The target is a beta-hydroxyacyl-ACP dehydratase from Planctomycetota.

Target sequence: MASTILFDLSAIDLSQTICDSRCLDEFLPQTGPMRQCDRISWISEDRRNCVGIKVVRPDEFWCEHHIKGRPLFPGVLMIESCAQCASWLFRARFPALGFLGFLRCENASFRGQVVPGDTFVILVNEIEATPRRFISNVQGIVNGKLVFEAKITGMAI

Starting nanobody, numbered sequentially along the chain: EVQLVESGGGLVRAGGSLRLSCAASLRTSDIDPISMGWFRQDPGKEREFVAAIPSDDGETSYPDSVKGRFTISKDNARNAVYLQMNNLKPEDTAVYYCAVYALNLSPNRLSAYWGQGTQVTVSS

Structure prediction before any mutation:
Amino acid sequence: MASTILFDLSAIDLSQTICDSRCLDEFLPQTGPMRQCDRISWISEDRRNCVGIKVVRPDEFWCEHHIKGRPLFPGVLMIESCAQCASWLFRARFPALGFLGFLRCENASFRGQVVPGDTFVILVNEIEATPRRFISNVQGIVNGKLVFEAKITGMAI
Amino acid sequence: EVQLVESGGGLVRAGGSLRLSCAASLRTSDIDPISMGWFRQDPGKEREFVAAIPSDDGETSYPDSVKGRFTISKDNARNAVYLQMNNLKPEDTAVYYCAVYALNLSPNRLSAYWGQGTQVTVSS
Repeated sequence: MASTILFDLSAIDLSQTICDSRCLDEFLPQTGPMRQCDRISWISEDRRNCVGIKVVRPDEFWCEHHIKGRPLFPGVLMIESCAQCASWLFRARFPALGFLGFLRCENASFRGQVVPGDTFVILVNEIEATPRRFISNVQGIVNGKLVFEAKITGMAI
Repeated sequence: EVQLVESGGGLVRAGGSLRLSCAASLRTSDIDPISMGWFRQDPGKEREFVAAIPSDDGETSYPDSVKGRFTISKDNARNAVYLQMNNLKPEDTAVYYCAVYALNLSPNRLSAYWGQGTQVTVSS
């Protein structure tokens, strides 16, 4: 299990907040229902890794409209949640660029269901970045179990 | 408290050069920088991004309006950030602000720090 997770979480205090929802407003253009990352809990010393947190709520727009009677956190929103966190990590180092386009999502794997009441822990490992482009491995973890992973490419336009 | 102090502004003819400096007046052990940069602003207008340099070994960034003319650099030993401005144009006239995005070490939270600004005036 630990060998498939991007980096070791055992020394990371997930209850800490380095950037809350208001702080995220300065970095992310997504607002309201499109905001899929609630806070950043940690950033690595080398600035290449971070952990974001999304608390999956029972009152989210997709709960009634995605799969009737089954409020499952949509796989496409897992991608968006991870992309927002990866975008934050990039923008913390390359601020005030234009808007950031979602260029590519590769090797997406959905390994578990996520439901209201779950905490979706987002891991970002930025493997490449220039002032205009990043490539990041991303993972979603619920209750210590890997439920989603992909590779995401973003580009500032 | 972290204070950023800009210097090196002034009046210069078009085509000339200036070098702006920004120094932190507090100990670096109190903050952990993520990125540093320069912004500029004319009165009554929105602040414009000019240059950024990450605290790690990442690449510097510039908007097209200054790329090739302006160069940002840093000196970690002096806790300083510099902006070399070459081939200045009247359009570059503005107040230039130094900025640092950094983690406060107690509590460990992201904050933005801004200088008071330095005037750059480029005459025709």

All structures and binding effects described here are computed predictions, not measurements.

Once D32S and Y101D are introduced in trial 1, the nanobody is predicted to bind far more weakly than the starting design, which serves as the reference. Asp32 in CDR1 originally forms a salt bridge with target Arg47, while Tyr101 in CDR3 rests against target Phe27 and Pro95. The variant cannot be placed reliably on the target. Removing an ion pair and putting a charge beside nonpolar rings are both plausible causes. Neither substitution is kept.

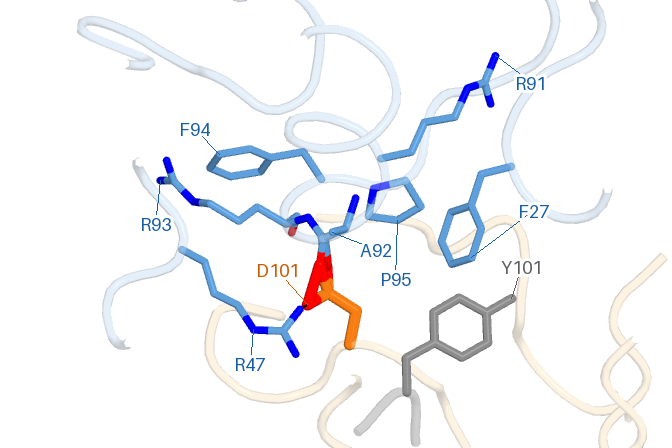
Y101D, with the old side chain in gray, the new in orange, and target residues including Phe27 and Pro95 in blue. Dashes in these pictures mark polar contacts in a single prediction; the text goes by what most predictions agree on, which may be fewer bonds.

In trial 2, the combined Y101W and N108L change severely hurts predicted binding and is discarded. Both positions lie in CDR3, where Tyr101 meets target Phe27 and Pro95, and Asn108 only grazes target Thr17 and Ile18. No dependable model of the new complex emerges. Tryptophan may be too bulky for the space that tyrosine occupies, but the leucine could equally be responsible.

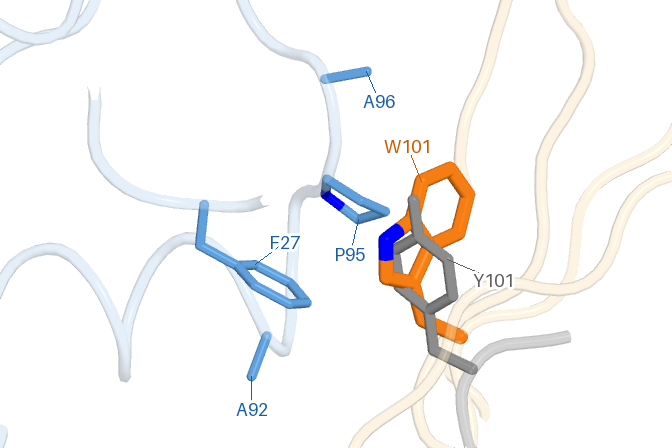
Y101W beside target Phe27, Ala92, Pro95 and Ala96.

The N108M variant of trial 3 is predicted to bind the target much less avidly than the reference. Methionine replaces a short polar amide with a longer, nonpolar chain, and the binding mode becomes uncertain. The faint contact of binder Asn108 with target Thr17 and Ile18 does not explain so large an effect. The reference is unchanged.

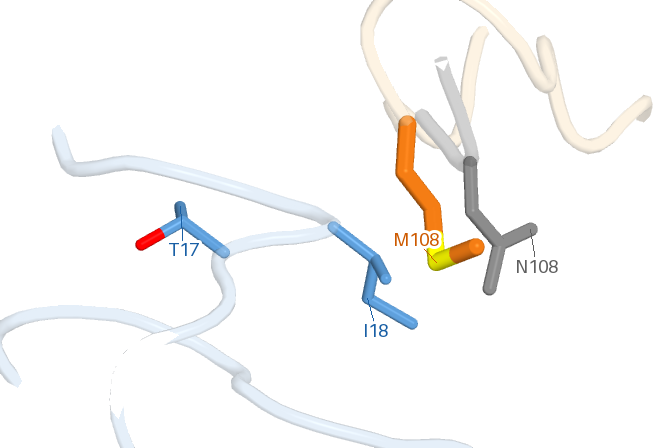
N108M next to target Thr17 and Ile18.

With S35A, T60S and Y101N introduced in trial 4, the nanobody becomes a tighter binder in the prediction. In CDR1, Ala35 still lies against target Arg93 but gives up serine's hydrogen bond to the backbone of target Ala92. In CDR2, Ser60 brushes target Pro131 as threonine does. Binder Asn101 trades tyrosine's packing for light contact with target Phe27 and Ala92, and binder Arg109 loses its salt bridge to target Asp20. These losses do not account for the gain, although smaller side chains might let the surfaces settle together more easily. All three substitutions enter the reference.

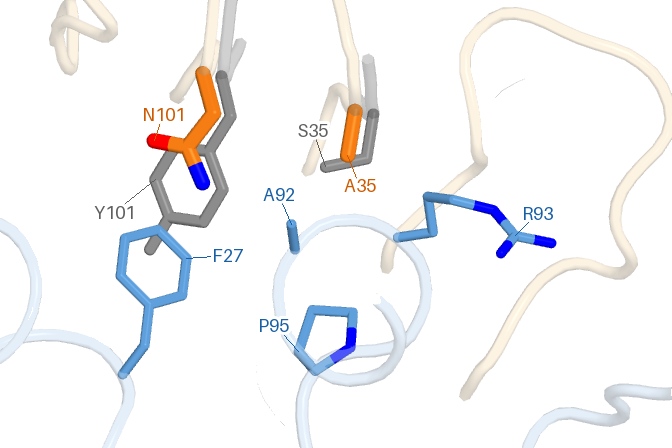
Y101N and S35A with target Phe27, Ala92, Arg93 and Pro95.

The D32N and S55R change of trial 5 is computed to hurt binding badly, and is dropped. In the reference, binder Asp32 pairs with target Arg47, and Ser55 in CDR2 sits just within reach of the same arginine. The variant has no well-defined bound arrangement. An electrostatic explanation is reasonable, since one substitution removes the arginine's negative partner and the other brings a positive charge near it.

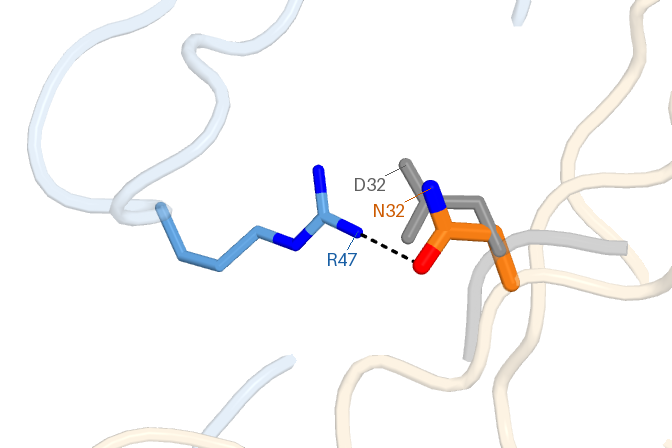
D32N alongside target Arg47.

Trial 6 gives the G58L, S60V and L103W variant, which is expected to bind far less avidly than the reference. In CDR2, Gly58 has no lasting target contact and Ser60 skims target Pro131, whereas Leu103 in CDR3 packs against target Ile18. The new contacts cannot be established. Tryptophan could crowd its site, or the loss of a flexible glycine could distort CDR2. None of the three is retained.

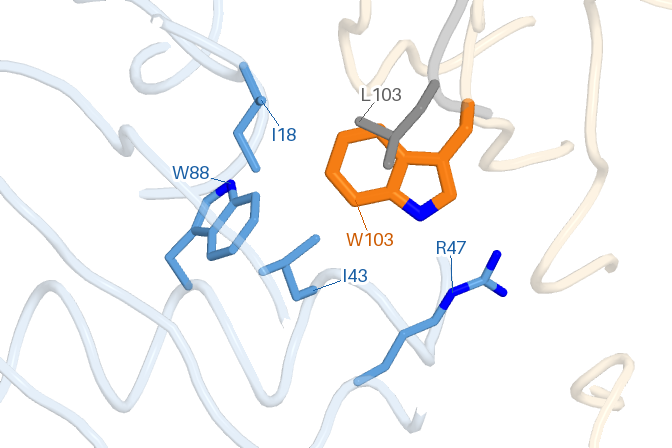
L103W among target Ile18, Ile43, Arg47 and Trp88.

Once R109E is introduced in trial 7, the nanobody is modelled as a weaker binder, so the reference keeps arginine. Either side chain at this CDR3 position makes only glancing contact with target Thr17 and Ile18, and new packing between binder Leu103 and target Ile43 does not compensate. The reversed charge may be unwelcome near target Asp20, the partner of Arg109 in the starting design.

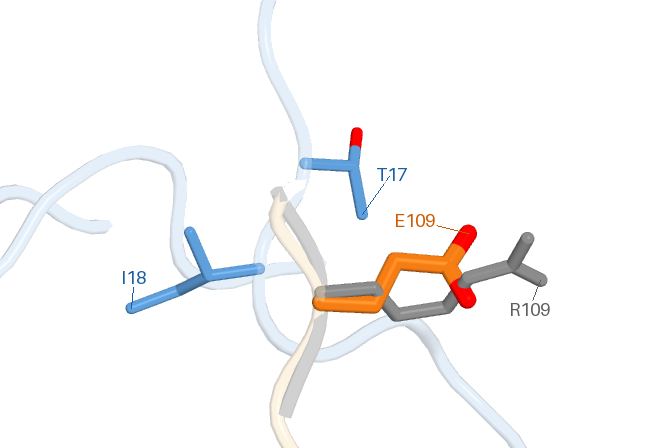
R109E near target Thr17 and Ile18.

In trial 8, the L110F change helps predicted binding. Leu110 in CDR3 forms a backbone-to-backbone hydrogen bond with target Ile18 and nestles against target Cys19, Cys23, Phe27 and Trp88. Phenylalanine preserves all of this and extends the packing to target Ile18 and Ala92, while binder Leu103 gains contact with target Ile43. The larger, flat ring probably fills this hydrophobic, partly aromatic site more completely. Phe110 joins the reference.

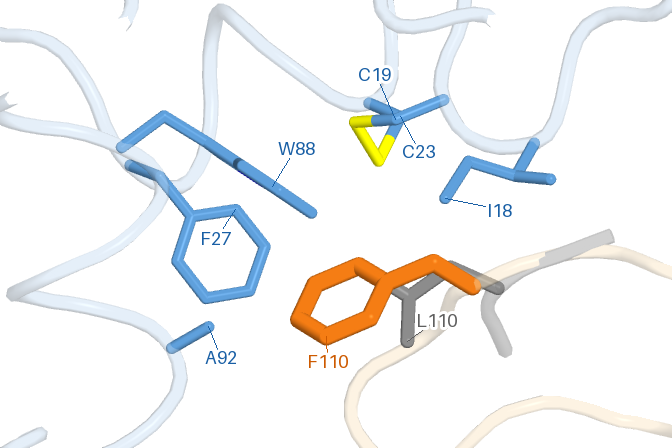
L110F with target Ile18, Cys19, Cys23, Phe27, Trp88 and Ala92.

The P33I and N108M variant of trial 9 is predicted to bind more avidly than the reference, and replaces it. In CDR1, Pro33 lightly touches target Arg47, whereas Ile33 has no persistent partner. Binder Met108 turns asparagine's marginal contact into packing against target Ile18, a suitable nonpolar match. Meanwhile, binder Leu103 leaves target Ile18, and binder Phe110 leaves target Cys23. Since N108M alone is strongly unfavorable in trial 3, its effect appears to depend on context, whether Ile33 or the substitutions adopted in between. Neither new residue can be credited separately.

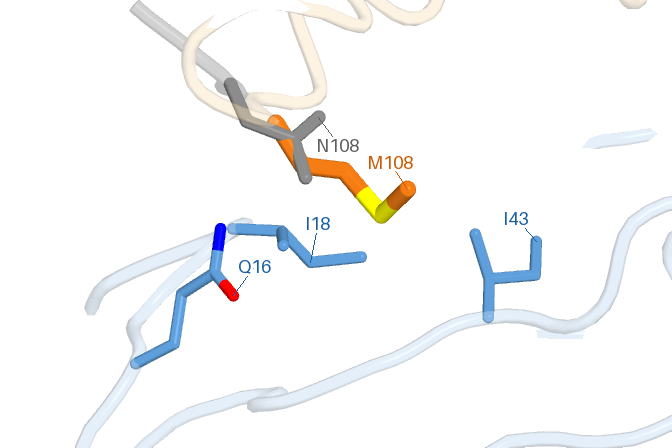
N108M beside target Gln16, Ile18 and Ile43.

When I34N, P54I and N101W are introduced in trial 10, predicted binding becomes far weaker. In the reference, Ile34 in CDR1 lies against target Arg47, Ala92 and Arg93, and Pro54 in CDR2 against target Arg93 and Phe94. Binder Asn101 by now packs against target Phe27 and hydrogen-bonds to the backbone of target Arg91 and Ala92. The variant yields no trustworthy complex and is set aside. Lost nonpolar packing, a less constrained CDR2 and a bulky ring in place of the amide could each contribute.

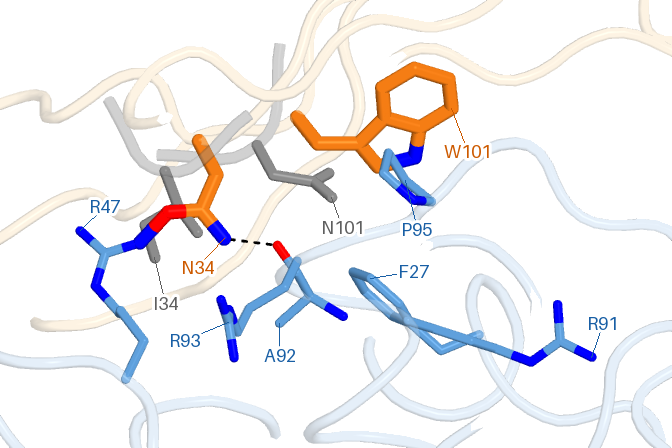
N101W and I34N with target residues including Phe27, Arg47, Arg91 and Ala92.

The S61L change of trial 11 greatly hurts computed binding. Ser61 in CDR2 contacts target Pro131, and leucine reaches both that residue and target Arg132. The same arginine also gains a backbone hydrogen bond from binder Tyr62 and a salt bridge with binder Asp64. These additions leave the decline unexplained, and show that a wider set of contacts need not make a better design. Serine stays.

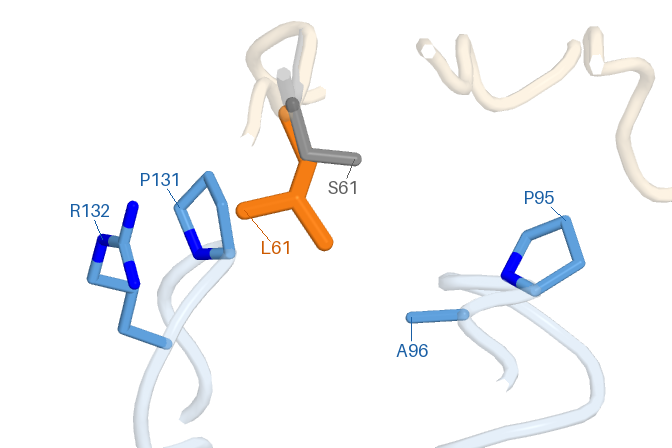
S61L near target Pro95, Ala96, Pro131 and Arg132.

In trial 12, the S61R and F110I variant is expected to bind much less avidly than the reference, and is not adopted. Binder Ser61 normally sits against target Pro131, and binder Phe110 in the site lined by target Phe27 and Trp88. How the variant would dock is unresolved. Beta-branched isoleucine may fit the ring's site poorly, while arginine, like leucine before it, may be too large for position 61.

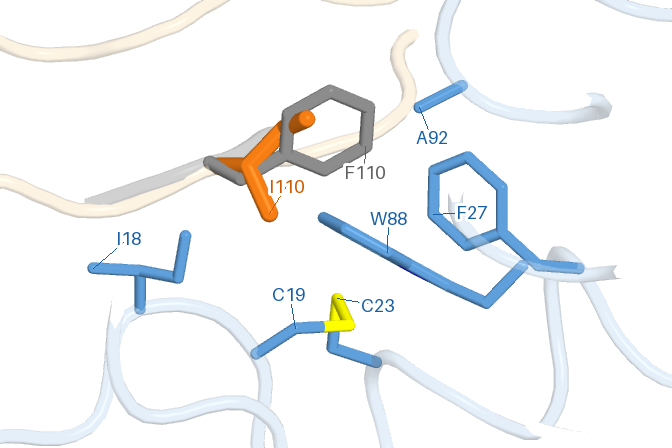
F110I among target residues including Ile18, Phe27 and Trp88.

Once I34G and E59L are introduced in trial 13, the nanobody is predicted to be a much weaker binder. Glycine removes the side chain that covers target Arg47, Ala92 and Arg93, and leucine replaces a CDR2 glutamate that leans on target Pro131. With no reliable bound structure, a gap at position 34 or a looser CDR1 is only a possibility, and E59L may share the blame. The reference stands.

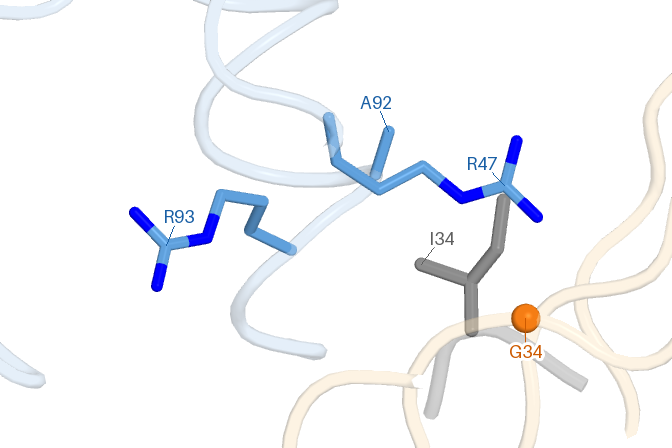
I34G next to target Arg47, Ala92 and Arg93.

The N101A and F110L change of trial 14 sharply hurts modelled binding and is rejected. Alanine lacks the amide with which binder Asn101 can engage the backbone of target Arg91 and Ala92. Leucine reverses the substitution favored in trial 8, withdrawing the ring from target Phe27 and Trp88. The variant finds no convincing position on the target, perhaps because both CDR3 anchors are weakened together.

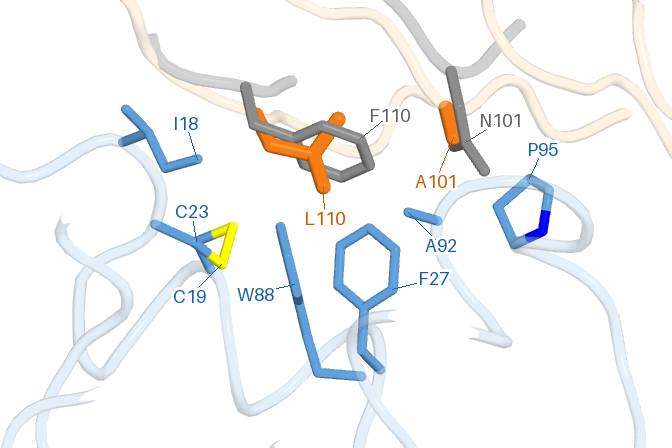
F110L and N101A with target residues including Ile18, Phe27, Trp88 and Ala92.

The D56A variant of trial 15 is expected to bind less avidly than the reference. Asp56 in CDR2 forms salt bridges with target Arg48 and Arg93, whereas alanine makes no sustained contact. Binder Ala52 shifts from target Pro95 to Phe94, and binder Ser61 gains contact with that phenylalanine and a hydrogen bond to the backbone of target Pro131. Binder Phe39 and Leu103 disengage from target Leu97 and Ile43, respectively. The lost charge pairing is the simplest explanation, and Asp56 is retained.

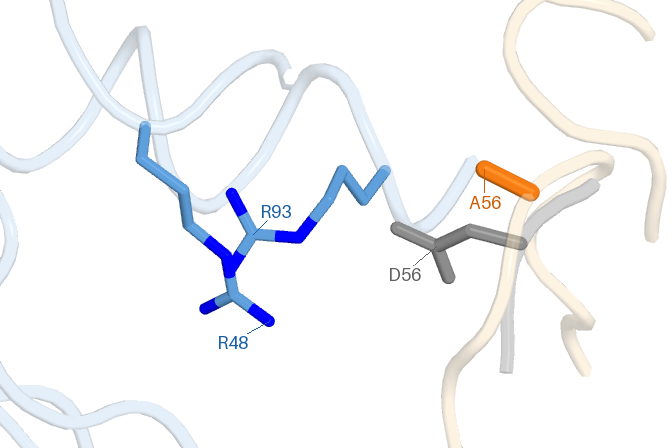
D56A beside target Arg48 and Arg93.

The best design is the reference established in trial 9. It carries P33I, S35A, T60S, Y101N, N108M and L110F, and is predicted to bind far better than the starting nanobody, with a confidently modelled interface.

Final sequence: EVQLVESGGGLVRAGGSLRLSCAASLRTSDIDIIAMGWFRQDPGKEREFVAAIPSDDGESSYPDSVKGRFTISKDNARNAVYLQMNNLKPEDTAVYYCAVNALNLSPMRFSAYWGQGTQVTVSS

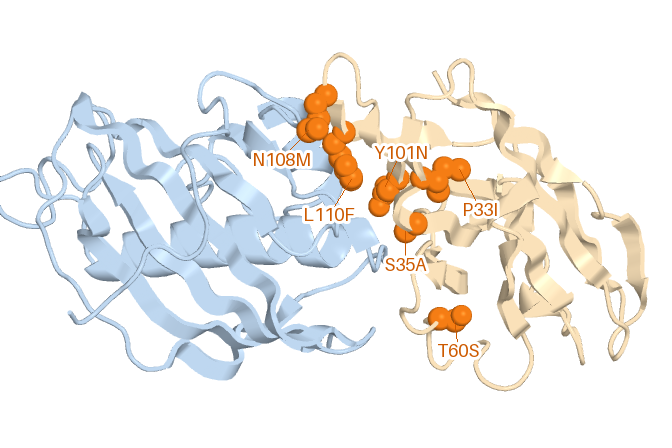
The final complex, with the target in pale blue, the binder in pale orange and the side chains that differ from the start as orange spheres.

Against this target, the predictions favor a CDR3 that combines nonpolar packing with hydrogen bonds to the target backbone. The clearest preference is for aromatic phenylalanine over leucine at binder position 110, against target Ile18, Cys19, Phe27, Trp88 and Ala92. Binder Leu103 and Met108 cover target Ile43 and Ile18, although methionine is not favorable in every background. At position 101, a compact amide suits the backbone of target Arg91 and Ala92, though no trial isolates its contribution.

In CDR1 and CDR2, the predictions favor acidic side chains facing the target's arginines: Asp56 for Arg48 and Arg93 and, on less direct evidence, Asp32 for Arg47. The binder's nonpolar Ile34, Ala35, Ala52 and Pro54, with framework Phe39 and Phe49, cover the target stretch from Ala92 to Leu97, and a small serine at position 61 suits target Pro131.

Single substitutions argue against leucine at binder position 61, glutamate at 109 and alanine at 56. Combined substitutions suggest, less firmly, avoiding neutral residues at 32, glycine or asparagine at 34, tryptophan at 103, and aspartate, tryptophan or alanine at 101.